Target, the damage-inducible protein DinB from an unclassified Pedobacter: MTEKEITDYTKVADQYIIAIFNQSTVAQPEAAQLFSHVLNAQHIWGKRMLGLRPLYGVWELHSQEDFNKISEENFKLIYLALSETTSDQVIYYHNSKGIRYENRVDEILLHLFNHSTYHRGQVVTLLKKAGFEPPVTDYIILKRDQLL

Starting design, a 93-residue minibinder: QLTEEEALQLKLREVAERYGEDVARRFEALIRNPQAIARLEELYREALRSGDVSALKRFLAEQFGDSVRFANDVQLYNFAAFILDYAQLDDDV

Folding the sequences together gives this model.
Amino acid sequence: MTEKEITDYTKVADQYIIAIFNQSTVAQPEAAQLFSHVLNAQHIWGKRMLGLRPLYGVWELHSQEDFNKISEENFKLIYLALSETTSDQVIYYHNSKGIRYENRVDEILLHLFNHSTYHRGQVVTLLKKAGFEPPVTDYIILKRDQLL
Amino acid sequence: QLTEEEALQLKLREVAERYGEDVARRFEALIRNPQAIARLEELYREALRSGDVSALKRFLAEQFGDSVRFANDVQLYNFAAFILDYAQLDDDV
């Protein structure tokens, strides 16, 4: 599985979650905070891979109507980063406390996939409790149905 | 590499530029008070779970007075998160 294929899946799976948030104007702050965190992580790591400064905080809450725009911007950053890097290229960055770290591009992309999948499960659980129908985002089902 | 104090001073400059010197002073006082930070986190998480921001809003008004105003709940949550991201919440991305 290529890094592009993992990125394509994460984008599509997140779009199903965004669609649920767009079904209602009723605020879901706990679910929205967790999904905002997914978007913030994608933004921060996309910026880091490109050597740019992040604009969003780790736990910054976005308005639900902005989720689609932010997701589109994030994946533009990530696809650009994929085109400008190699899988084994080391990315240097600083955390919010100014401590320096490093990770390879392939480690970062695995983390983004894993991080989105983990929190997407939490978000779906909260949205289901609020009365929304959970989407089918299983990789193999989306692949089998030619939705990837 | 930045020391913890150097990181705080950079953060206080950011706060002052964004919100003004009075907010920066109050931000520093709050960051240096672990009991107040723990209370802020508790109120922040309760507001997210319940959807009721009343107690969180009162706490922030007590800490910052008229120096901050919130047009909506998103701004309120983000001000709390802005403080907690620096003080206590995981740098988990």

The site centres on a target loop running from G57 to S63, which offers the hydrophobic side chains of V58, W59 and L61 along with backbone groups available for hydrogen bonding. Target helices contribute P29, E30 and Q33, as well as a patch around A41, W45, R48 and H111. The target stretch from S96 to R100 completes the surface. The binder meets the site with helices 3 and 5 and both ends of its chain. All structures and outcomes here are computed, with each substitution judged from a predicted interface and nothing measured.

The first candidate combines L2P and V74L, and it comes out ahead of the starting design in the prediction. In the binder's N-terminal loop, L2 has no consistent partner, whereas proline rests against target G98. On helix 5, the longer leucine keeps the contact that V74 makes with target L61 and also reaches H62. Either added contact could account for the gain. Both substitutions are carried forward as the working design.

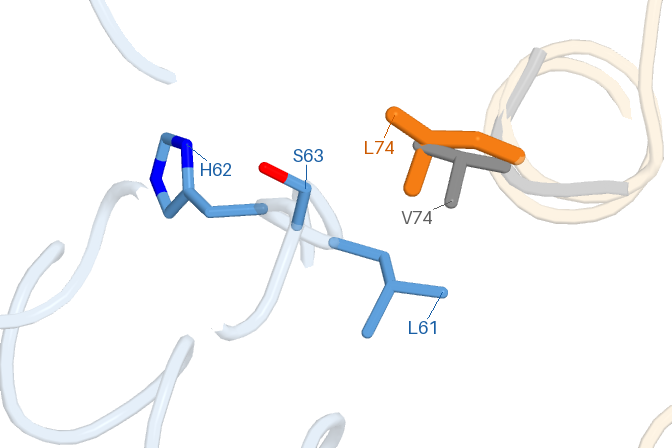
V74L beside target L61, H62 and S63, with the old side chain in gray, the new one in orange and target residues in blue. Only one of the repeated predictions is pictured each time, with dashes for its possible hydrogen bonds; some don't hold up in repeat predictions, and the text doesn't count them.

Y44R, on binder helix 3, is predicted to improve binding. Tyrosine hydrogen-bonds to target Q33, and arginine preserves that bond while adding one to the backbone of target W59. Its long reach and multiple donor groups probably let it bridge the target's helix and loop. Elsewhere, binder D85 gains a hydrogen bond to the backbone of target V58, and binder Y77 loses touch with target P29. R44 joins the working design.

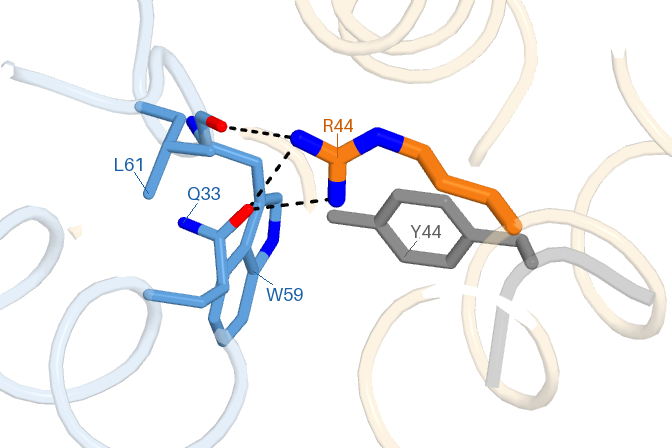
Y44R with target Q33, W59 and L61.

Pairing L74F with A87V, both on helix 5, gives a candidate that scores below the working design. L74 at this stage contacts only target L61, while phenylalanine spreads across L61, H62 and S63. Position 87 just grazes target K97 as either alanine or valine. These contacts do not explain the decline, and neither substitution can be blamed alone. Both are dropped.

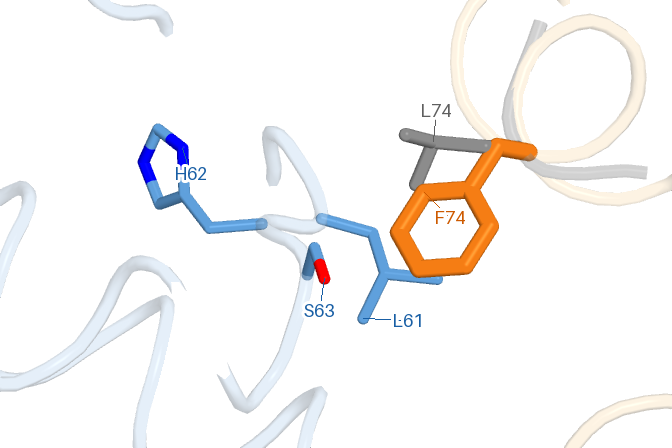
L74F next to target L61, H62 and S63.

L48D, on helix 3, is computed to be strongly unfavorable. Leucine lies against target P29 and Q33. Aspartate still meets Q33 and forms a backbone-to-backbone hydrogen bond with target E30, but gives up P29. Binder R44 now leans on target W59 without its hydrogen bonds to that residue or Q33, and binder R49 loses E30. Replacing a hydrophobic contact with a negative charge near a glutamate plausibly unsettles this part of the helix. L48 stays.

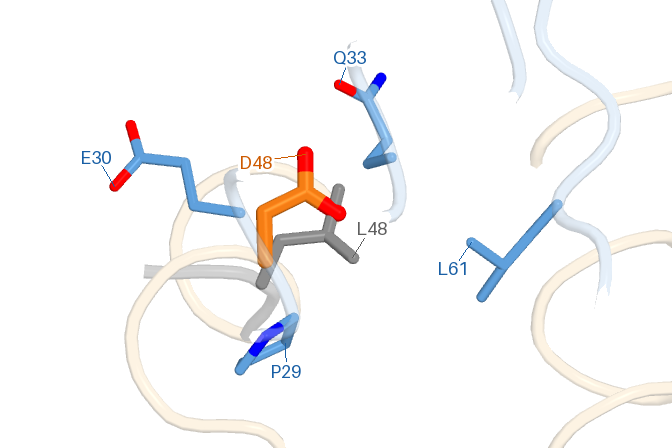
L48D among target P29, E30, Q33 and L61.

L89G, in the binder's C-terminal loop, leaves the prediction essentially unchanged. In the working design the leucine only brushes target K97, and glycine is similarly marginal against S96, while the backbone of binder V93 picks up a hydrogen bond to target W45. The side chain at 89 appears to contribute little, and the substitution is not adopted.

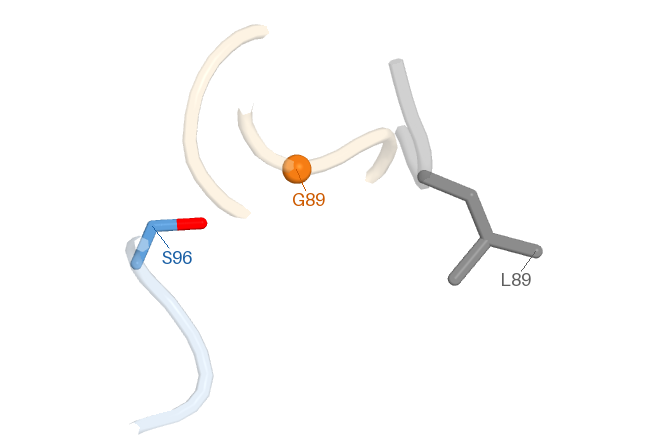
L89G near target S96, with the old binder superposed on the new pose.

On helix 1, L10R scores about level with the working design. Leucine makes no lasting contact with the target, and arginine only skims K97. The position seems too peripheral for the added charge to matter, and L10 is retained.

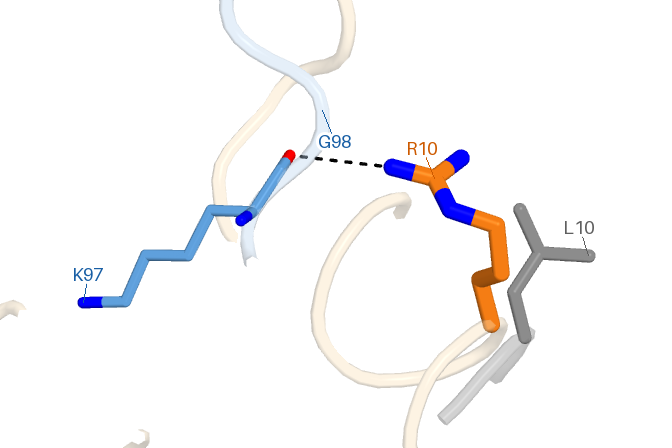
L10R with target K97 and G98.

L74Q is neutral in silico. Leucine's nonpolar contact with target L61 gives way to a hydrogen bond from glutamine to the backbone of the same residue. One interaction may roughly pay for the other, suggesting that this position need not be hydrophobic. The working design keeps leucine.

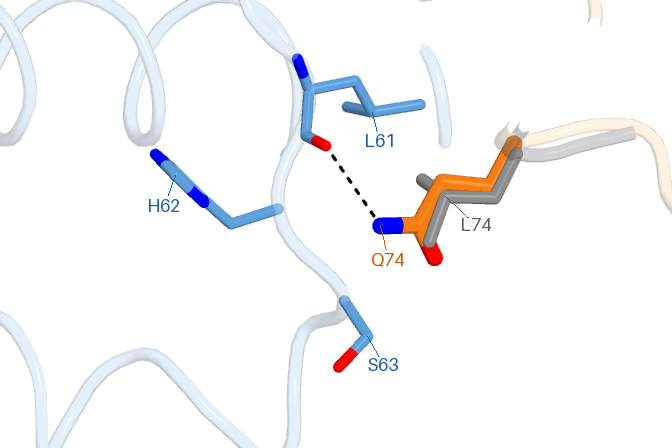
L74Q alongside target L61, H62 and S63.

The candidate carrying L74R and N78T on helix 5 falls far behind in the prediction. Arginine extends beyond target L61 to H62 and S63. N78 sits against target E60 and L61 and hydrogen-bonds to the L61 backbone; threonine retains the bond and the E60 contact but no longer nestles against L61. A β-branched residue may fit this helical site poorly, or the arginine may be costly to accommodate, but the effects cannot be separated. As in the L74F candidate, wider coverage of the loop does not guarantee a gain. Neither substitution is kept.

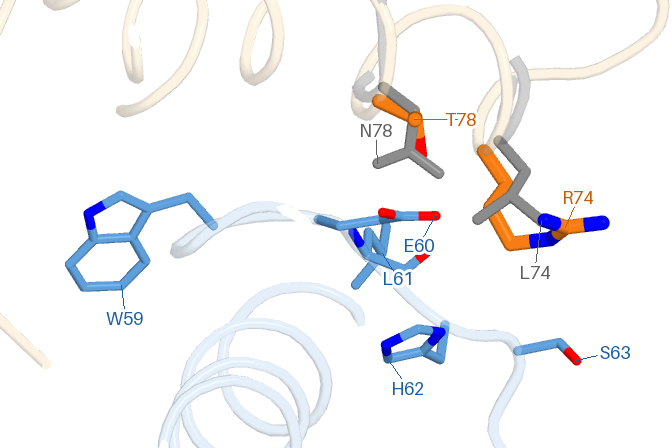
L74R and N78T along the target loop from W59 to S63.

At the binder's C-terminus, V93H makes no appreciable difference to predicted binding. Valine touches target A41, W45 and V58, with its backbone hydrogen-bonded to target H111. Histidine keeps the V58 contact and the H111 bond, and exchanges the nonpolar contacts with A41 and W45 for a hydrogen bond from its backbone to W45. The trade appears even, and V93 remains.

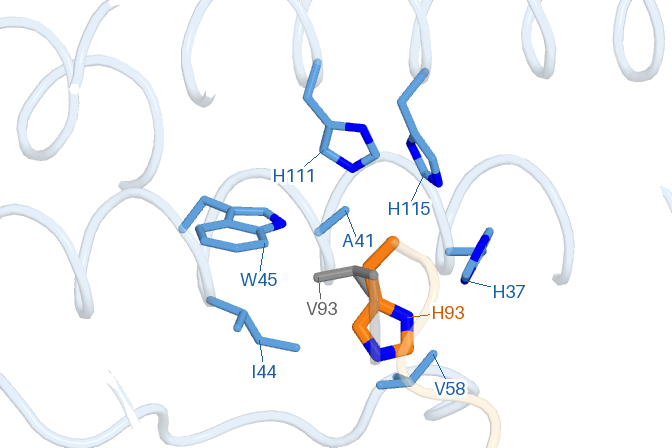
V93H surrounded by target residues including A41, W45, V58 and H111.

D85Y, on helix 5, is predicted to impair binding. Aspartate fits against target V58 and W59 and hydrogen-bonds to the backbone of both, a role well suited to a compact carboxylate. Tyrosine abandons these interactions and lies against target S96. Binder Q1 also loses its hydrogen bond to the backbone of target R100, and binder P2 and Y86 lose their close fit with target G98 and K97, respectively. The bulky ring probably both removes an anchor and disturbs the neighbouring surface. D85 is retained.

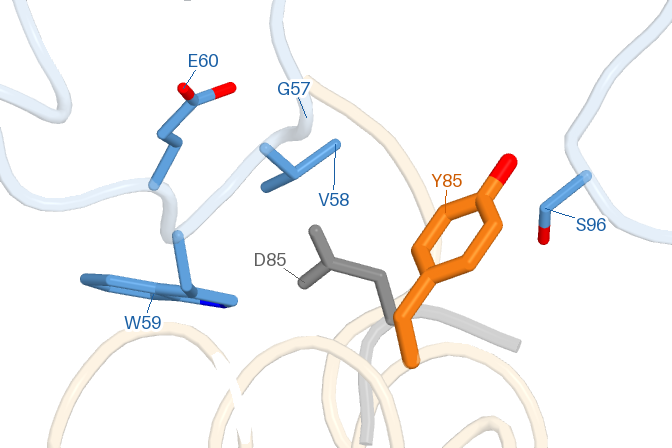
D85Y with target G57 through E60 and S96.

With R49Y on helix 3, the candidate comes out roughly even with the working design. Both side chains contact target E30, and tyrosine adds a hydrogen bond to it. Binder Y77 gains a hydrogen bond to target Q33, while binder A81 parts from target W59. Gains and losses may cancel, and a positive charge at 49 seems dispensable. The substitution is not carried forward.

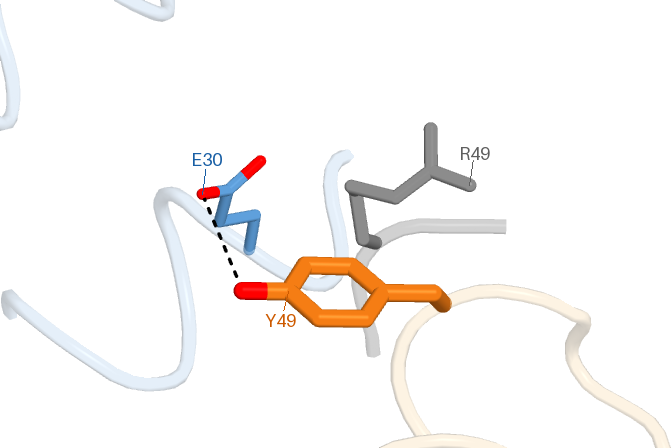
R49Y beside target E30.

L48F underperforms in silico by a wide margin. Phenylalanine keeps leucine's contacts with target P29 and Q33 and also reaches L61, and the backbone of binder V93 gains a bond to target W45. However, binder R44 loses its hydrogen bond to Q33, binder R49 leaves target E30, and binder D85 no longer rests on target W59. The ring may be too large for its neighbours to stay seated. Since aspartate disrupts some of the same contacts, position 48 seems sensitive to both size and polarity, and leucine stays.

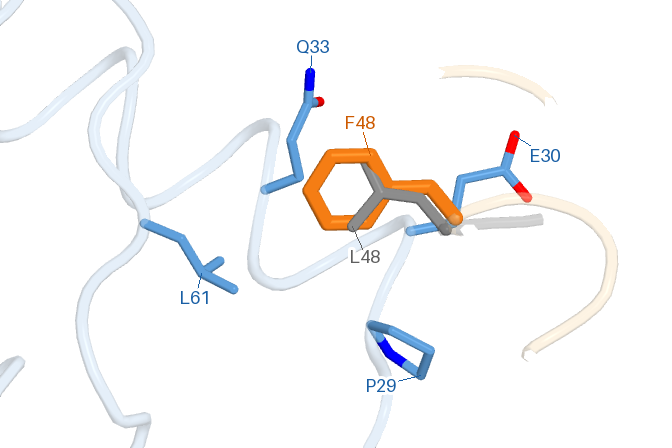
L48F with target P29, E30, Q33 and L61.

D92E, in the C-terminal loop, is computed to be neither favorable nor unfavorable. Aspartate forms a salt bridge with target R48. Glutamate forgoes it, lying against target W59 while its backbone hydrogen-bonds to target H37 and H115, and the backbone of binder V93 gains a bond to target W45. The tail apparently has alternative arrangements of similar merit. The working design keeps D92.

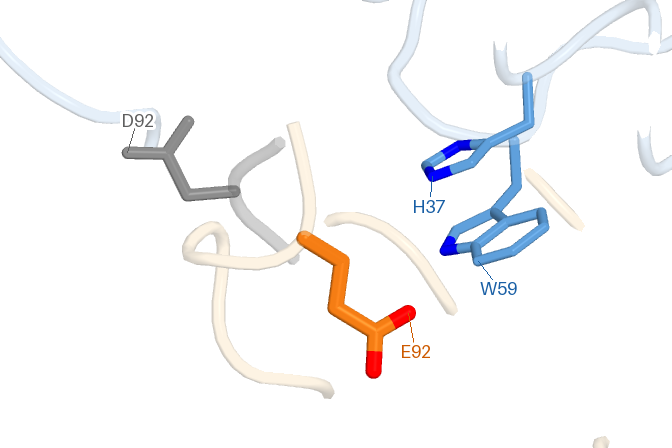
D92E near target H37 and W59, with the old binder superposed on the new pose.

Together, R49W and D92I score below the working design. Tryptophan makes only glancing contact with target E30, where arginine sits closely. Isoleucine replaces the salt bridge to target R48 with contacts to target A41, I44, W45 and H115, and binder D85 loses its close fit against target W59. The new hydrophobic contacts may not repay these losses, though the share of each substitution is unresolved. Both are set aside.

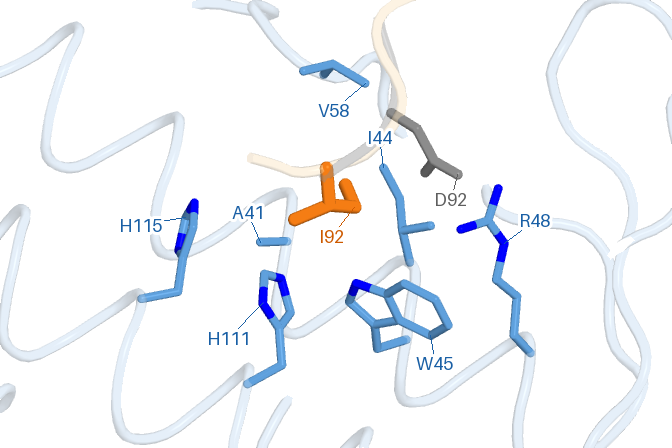
D92I among target residues including A41, I44, W45, R48 and H115.

N78L with D85L, on helix 5, is predicted to impair binding severely. In the working design, N78 hydrogen-bonds to the backbone of target L61, and D85 to that of target V58 and W59. The candidate cannot be placed reliably on the target, so its new contacts are unknown. Leucine side chains cannot form hydrogen bonds, which makes loss of the polar hold on the loop a likely cause, although this pair does not isolate either position. Neither substitution is adopted.

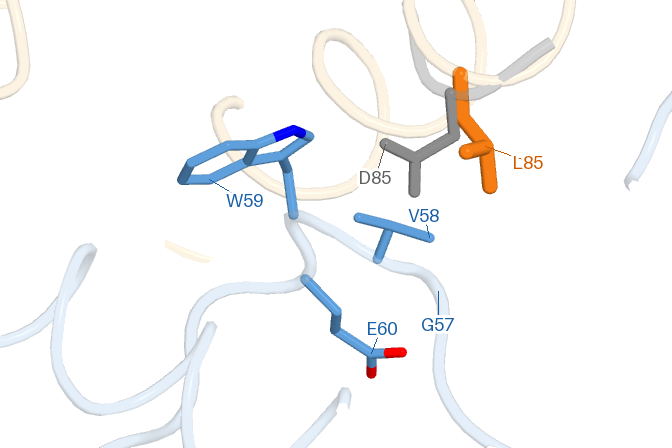
D85L beside target G57 through E60, with the candidate superposed on the earlier design's pose.

The best design overall carries L2P, Y44R and V74L. It comes out far ahead of the start in the prediction, and its interface is modelled with confidence.

Final sequence: QPTEEEALQLKLREVAERYGEDVARRFEALIRNPQAIARLEELRREALRSGDVSALKRFLAEQFGDSVRFANDLQLYNFAAFILDYAQLDDDV

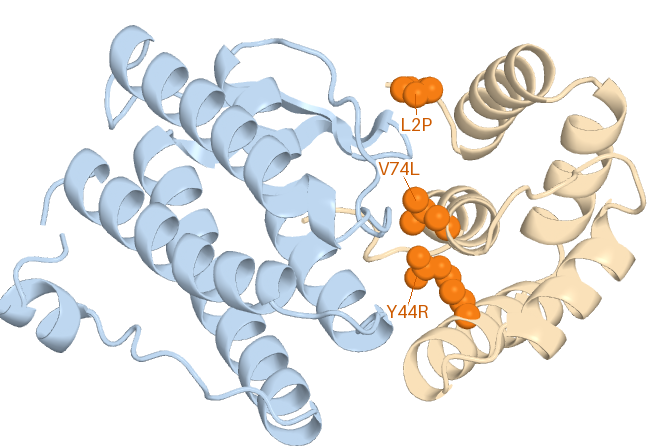
The whole final complex, with the target in pale blue, the binder in pale orange and the side chains that differ from the start as orange spheres.

For this target, the predictions favor a binder that hydrogen-bonds to the backbone of the V58 to L61 loop. Compact polar side chains at binder N78 and D85 do this, while binder L74, Y77 and A81 cover target L61 and W59, with glutamine tolerated at 74. On helix 3, they favor a long donor such as arginine at 44, linking target Q33 to the W59 backbone, and a medium-sized aliphatic residue, leucine, at 48 against target P29 and Q33. Binder Q1, P2, A7 and Y86 line target K97 to R100, and binder D92 and V93 reach the patch around target W45 and R48. Binder positions 10, 49, 89, 92 and 93 each accept an alternative side chain with little predicted effect.

The changes to avoid are an acidic or aromatic residue at binder position 48, a bulky ring at 85, and hydrophobic replacement of 78 and 85 together. The pairs L74F with A87V, L74R with N78T, and R49W with D92I are also disfavored. Touching more of the target is not enough in these predictions, which favor preserving the hydrogen bonds to the loop and the close fit around them.